Scientist: The target is D,D-heptose 1,7-bisphosphate phosphatase from the PVC group, with this sequence: MDKPCIFFDRDGIVNESPGPGYVERWEDFHLQPGFVAALRTVAAKGYPAVIITNQQGVAKGLYSEEELAGIHGNMRAQLRAHGVDVLDIFQCTHFASDNCHCRKPKAGMFHDAAKKHGLDLLRSWMIGDSEKDVEAGRLAGCKTIRVCPLDEGTKAEFHVESMDEVAAILEKELKPCG

The starting minibinder is: RYEGLSGPERRRALRRQAALEPFIPEMRPLEARLKSRVDFRGPESEEAFQDAFDAYYERRLRALMARLQ

Structure prediction before any mutation:
Amino acid sequence: MDKPCIFFDRDGIVNESPGPGYVERWEDFHLQPGFVAALRTVAAKGYPAVIITNQQGVAKGLYSEEELAGIHGNMRAQLRAHGVDVLDIFQCTHFASDNCHCRKPKAGMFHDAAKKHGLDLLRSWMIGDSEKDVEAGRLAGCKTIRVCPLDEGTKAEFHVESMDEVAAILEKELKPCG
Amino acid sequence: RYEGLSGPERRRALRRQAALEPFIPEMRPLEARLKSRVDFRGPESEEAFQDAFDAYYERRLRALMARLQ
Repeated sequence: MDKPCIFFDRDGIVNESPGPGYVERWEDFHLQPGFVAALRTVAAKGYPAVIITNQQGVAKGLYSEEELAGIHGNMRAQLRAHGVDVLDIFQCTHFASDNCHCRKPKAGMFHDAAKKHGLDLLRSWMIGDSEKDVEAGRLAGCKTIRVCPLDEGTKAEFHVESMDEVAAILEKELKPCG
Repeated sequence: RYEGLSGPERRRALRRQAALEPFIPEMRPLEARLKSRVDFRGPESEEAFQDAFDAYYERRLRALMARLQ
């Protein structure tokens, strides 16, 4: 039987937002304590977690796919040092104009994750910091949390100002998976 | 660095790297300068700027790479 999943954007959710730039090297990556807390709640409830990230910086030549894989390897090592992990990471490394199926707000990476891991998207969640994340999650059939200043409009079902608030929502809203 | 690539793949990768070396230092200050001129009225207008600049960046890079083939 397919399992529900908690999907997370990377930049601004897993790690501190690089602002207008990119995490091009490991030293630019700063894990957010709020994400670790959210991932602990997710794991305690029995849900797998998957990262879904647009990485146009690879298309722009700012870092390679190998360098991106290195960043993600170090990220997972930090997560494991906190006693948590993610099931998988899906990334889109295309330009927006490549008309690929994966770049958010399209839902292709969600469908790829569901096919690979037997996930039930209609019982899944997407947590992101931009409306592109919200739209991709909604197209995939997920419930949505947007992390952004409250004076921004969003179509997400939940709206919070920081990652520090996400664990509490998930604790309250997630039924034990099983 | 490029170990494991075929000969044609390695040559293409080296040409791309050579093109990017002067291109990225040109584009970073241009992006910063143009962004400093925009009065953003929220994150949606900042996102629109970023999308437009990334499209321009892509056009410039593809044109450069086409000349190197």

Colleague: All structures and effects discussed here are a model's predictions, plausible but untested by experiment.

Scientist: What do the binder replacements P25->A and E31->Q do?

Colleague: The modelled interaction gets stronger, and this mutant becomes the running best. Neither new residue holds a steady contact, though E31 used to graze the target's K60. Elsewhere, binder L61 settles against target K60 and F95, while binder R16 loses a backbone hydrogen bond to target A59. These contacts don't reveal which replacement matters.

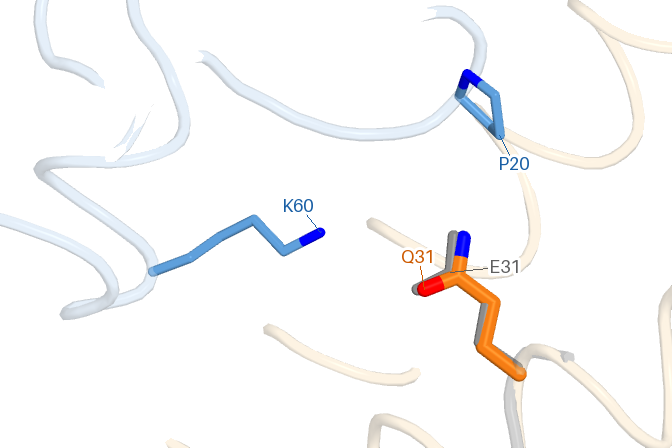
E31->Q near target P20 and K60, with the old side chain gray, the new one orange and target residues blue. The close-ups each come from a single predicted structure, whose polar contacts are dashed; some don't hold up in repeat predictions, and the text doesn't count them.

Scientist: And Y57->F with E58->Q, in the binder's second helix?

Colleague: They are predicted to be very harmful, leaving no reliable pose. Y57 hydrogen-bonds to the backbone of target K60 and rests against K60 and F95, while E58 touches F95 and hydrogen-bonds to target S97. Losing either the hydroxyl or the charge could be responsible.

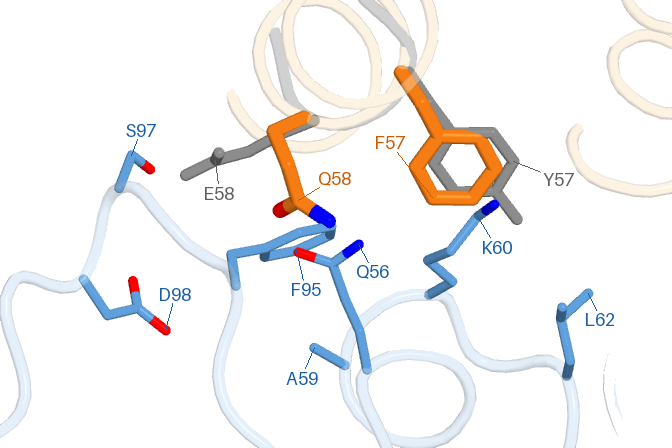
Y57->F and E58->Q overlaid on the earlier pose, near target K60, F95 and S97.

Scientist: What about D54->L, in the same helix?

Colleague: That is expected to reduce affinity sharply, and no convincing pose emerges. D54 forms a hydrogen bond with target Q56 and a salt bridge with target K60. Leucine is similar in size but can make neither, which probably explains the loss.

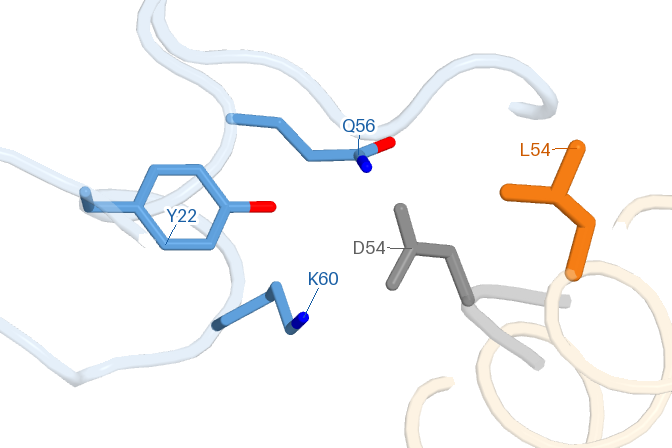
D54->L overlaid on the earlier pose, near target Y22, Q56 and K60.

Scientist: How does K35->Y fare, in the first helix?

Colleague: It is predicted to be helpful and joins the running best. The lysine only brushes P20 in a target loop, whereas tyrosine lies against it. Aromatic rings pair well with proline rings, a likely source of the gain.

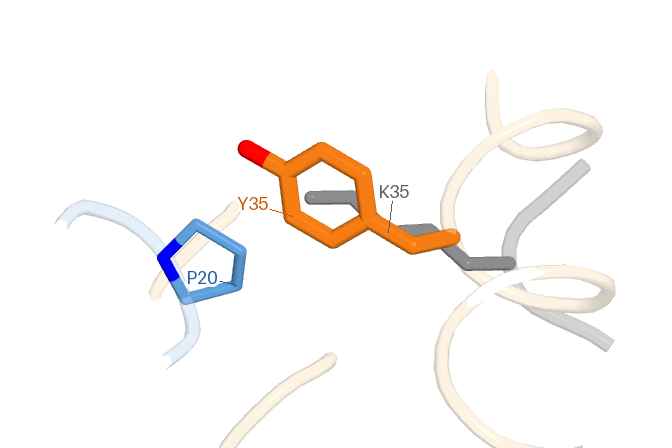
K35->Y beside target P20.

Scientist: Suppose we combine Y57->M and L61->F.

Colleague: The modelled interaction gets much weaker, with no dependable placement of the binder. Both original residues nestle against target K60 and F95. Methionine cannot reproduce the tyrosine's hydrogen bond, and phenylalanine may crowd the space leucine fills, but their effects can't be separated.

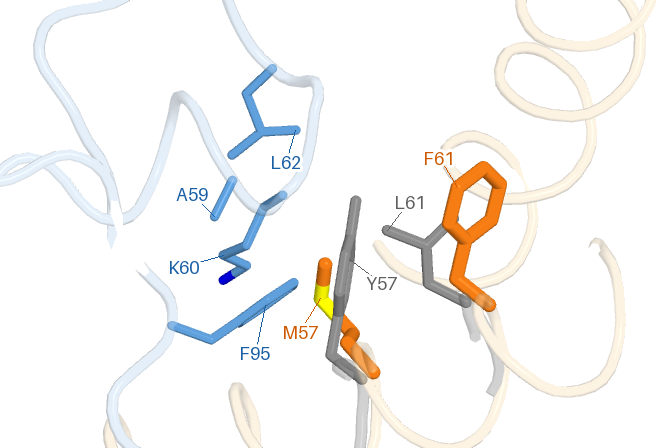
Y57->M and L61->F overlaid on the earlier pose, near target K60, L62 and F95.

Scientist: What happens with D54->R?

Colleague: A large drop in affinity is expected, and the pose is uncertain. Arginine puts a long, positive side chain where aspartate pairs with the target's positive K60. Taken with the leucine mutant, this suggests the position needs a negative charge.

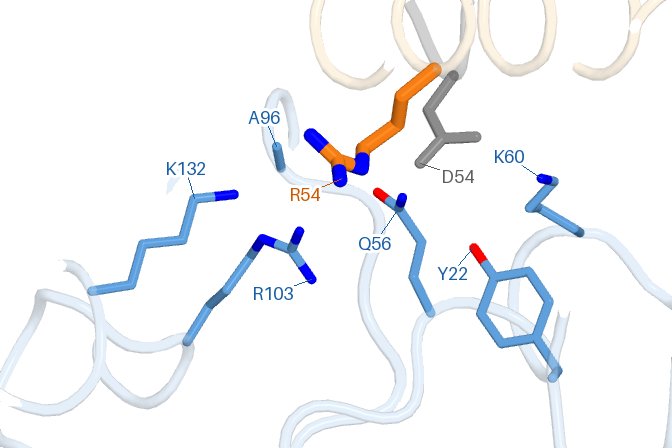
D54->R overlaid on the earlier pose, near target Q56, K60, R103 and K132.

Scientist: And D54->E together with E58->D?

Colleague: The pair is predicted to be harmless but offers no clear gain, so the running best stays. E54 preserves the salt bridge to target K60 and hydrogen-bonds to target Y22 instead of Q56. D58 still reaches target F95 and S97, without the close approach to the negative D98. Binder Q50 also gains a backbone hydrogen bond to target P20. Both sites seem to accept a change in length when the acids remain.

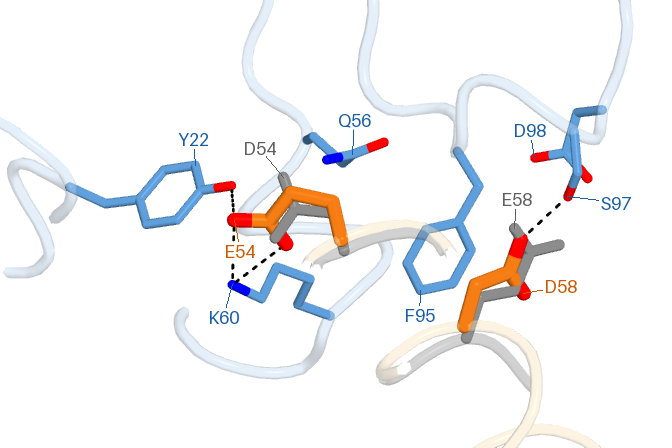
D54->E and E58->D near target Y22, Q56, K60, F95, S97 and D98.

Scientist: What do Q31->I and Y57->W give?

Colleague: The modelled interaction gets weaker, so neither is kept. I31 gives up a marginal touch on target P20. W57 retains the backbone hydrogen bond to target K60 but leans on target L62 rather than F95, and binder L61 loses F95 too. Uncovering that ring may be the cost, though position 31 could contribute.

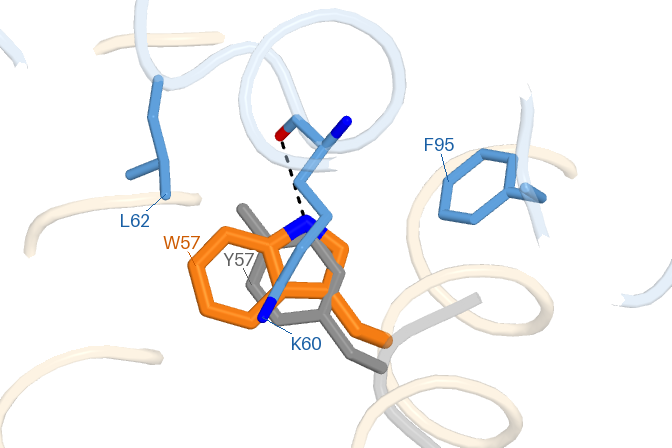
Y57->W near target K60, L62 and F95.

Scientist: How about E58->I alone?

Colleague: It is predicted to be very harmful. Isoleucine still touches target F95 and removes the like charge near D98, but cannot hydrogen-bond to S97. Since the tolerated aspartate keeps that bond, it appears to matter more than relieving the repulsion.

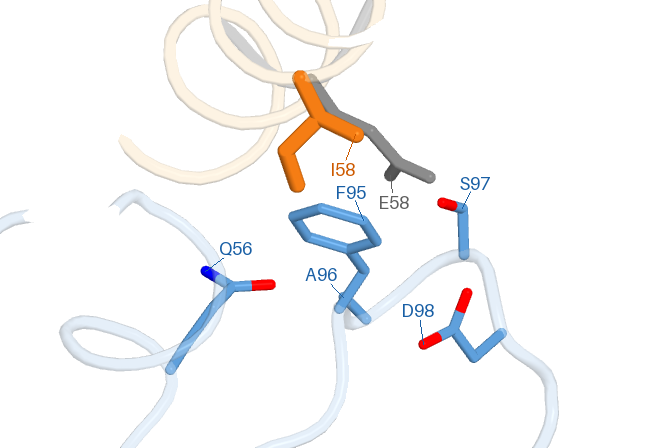
E58->I near target F95, S97 and D98.

Scientist: And Q50->Y with E58->W?

Colleague: They are expected to reduce affinity greatly, and the model finds no trustworthy pose. Q50 rests on target P20, where tyrosine might be too bulky. Tryptophan removes the acid that bonds to target S97, which would fit the isoleucine result, although either replacement could be at fault.

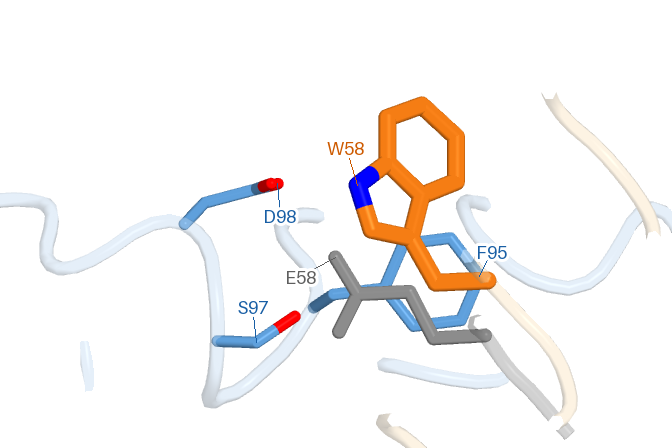
E58->W near target F95, S97 and D98.

Scientist: What follows from L20->N and R62->L, one in each binder helix?

Colleague: The modelled interaction gets weaker, and the running best stands. The binder loses L20's packing against target G61 and R62's salt bridge to target D98. The pose shifts: binder R15 takes up F95 and D98, and binder Q31 bonds to the backbone of target P20, but binder L61 leaves K60. The new contacts apparently don't compensate.

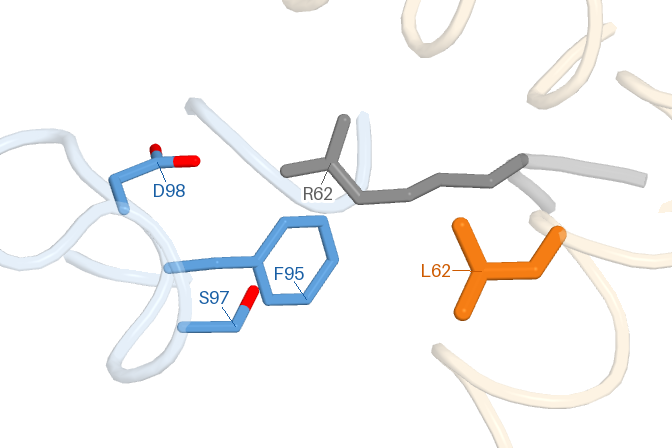
R62->L near target F95, S97 and D98.

Scientist: What about P43->R, at the start of the second helix?

Colleague: This is expected to enhance affinity, and it is carried forward. Proline has no steady contact, whereas arginine forms a salt bridge with target D129, and its backbone hydrogen-bonds to target E152. Binder E44 gains a salt bridge to target R146, though it nears the negative E152, and binder E47 trades target K132 for a hydrogen bond to S130. A positive charge seems to suit this acidic patch.

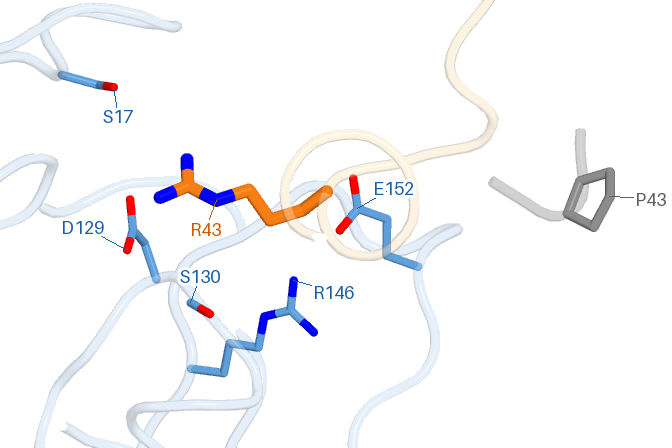
P43->R near target D129, S130, R146 and E152, with the old binder overlaid on the new pose.

Scientist: And L14->Q plus Q50->L?

Colleague: Together they are predicted to be helpful, giving a new running best. Position 14 has no steady target contact either way. L50 meets target P20 as glutamine did, and binder R43 adds a hydrogen bond to the backbone of target D129. A nonpolar side chain may suit the proline better, but neither replacement is isolated.

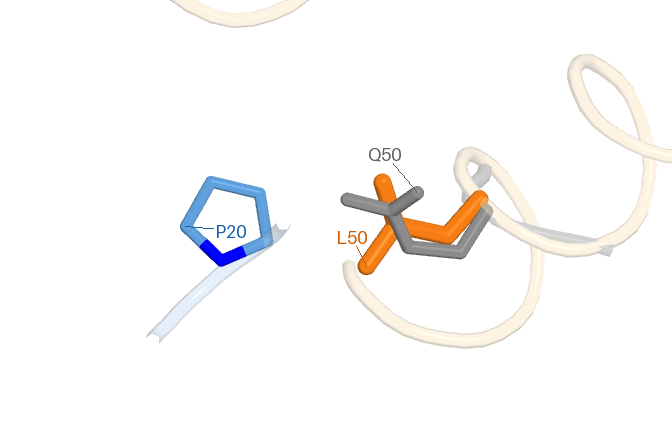
Q50->L beside target P20.

Scientist: How do G42->Y, in the binder's loop, and L50->H turn out?

Colleague: The modelled interaction gets far weaker. G42 just skims target E152, Y42 finds no lasting partner, and H50 stays on target P20. Binder R43 loses both links to target D129, and binder E47 swings from S130 back to K132. Replacing a flexible glycine may disturb the neighbouring arginine, though histidine could share the blame.

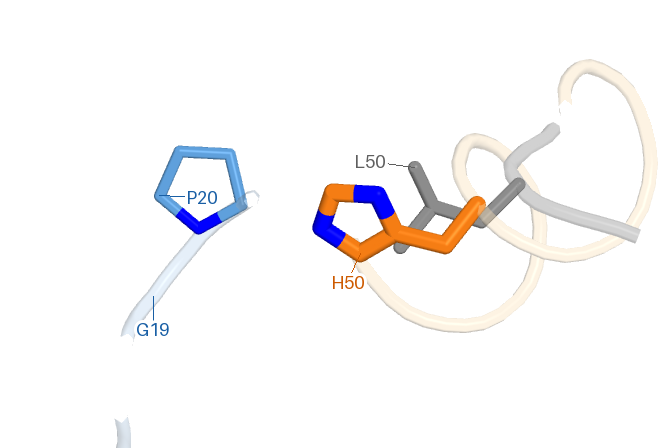
L50->H near target G19 and P20.

Scientist: What about R28->Y, in the first helix, with L50->Q?

Colleague: The pair is expected to reduce affinity and is set aside. Y28 turns a salt bridge with target E24 into a hydrogen bond and adds packing against target L62. Q50 still meets target P20, but binder Q31 loses its bond to that residue's backbone. Either the lost charge or the more polar residue at 50 could explain it.

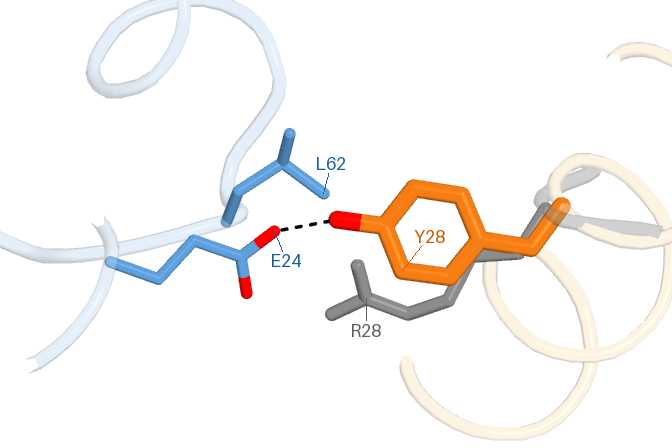
R28->Y near target E24 and L62.

Scientist: And R28->K with D51->Y?

Colleague: Predicted affinity is about unchanged, so they aren't adopted. Lysine maintains the salt bridge to target E24. Y51 exchanges a salt bridge with target K132 for packing against target A96, while binder E47 picks up K132, perhaps covering the loss.

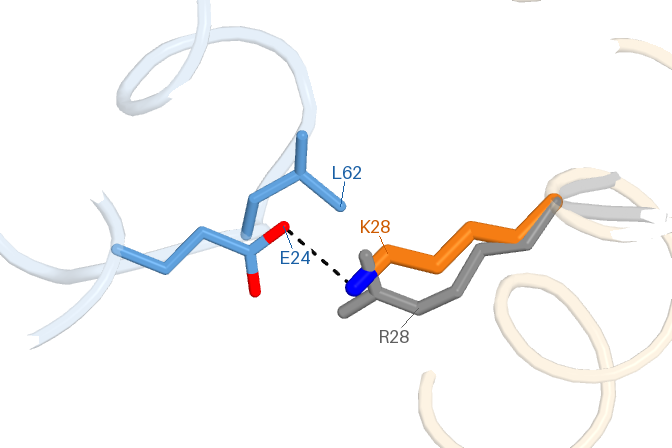
R28->K near target E24 and L62.

Scientist: Which design comes out best overall?

Colleague: The one carrying L14->Q, P25->A, E31->Q, K35->Y, P43->R and Q50->L. It has a confidently modelled interface and is predicted to bind much more strongly than the start: RYEGLSGPERRRAQRRQAALEPFIAEMRPLQARLYSRVDFRGRESEEAFLDAFDAYYERRLRALMARLQ

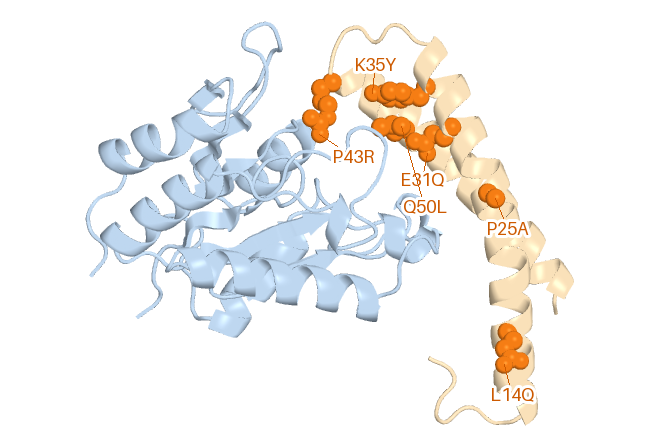
The final complex, with the target pale blue, the binder pale orange and side chains that differ from the start as orange spheres.

Scientist: So what does this target want from a binder?

Colleague: The predictions favor a core on the binder's second helix: an acid at 54 for target K60, an acid at 58 that hydrogen-bonds to target S97, and Y57 and L61 against the K60 and F95 surface. Around it, they favor arginine at 43 for target D129 and tyrosine at 35 for target P20. With less certainty, because these changed in pairs, they favor leucine at 50 for P20, a positive residue at 28 for target E24, and keeping binder L20 and R62 for target G61 and D98. They argue against nonpolar residues at 54 or 58 and a positive charge at 54, and suggest caution in replacing the binder's Y57 or G42.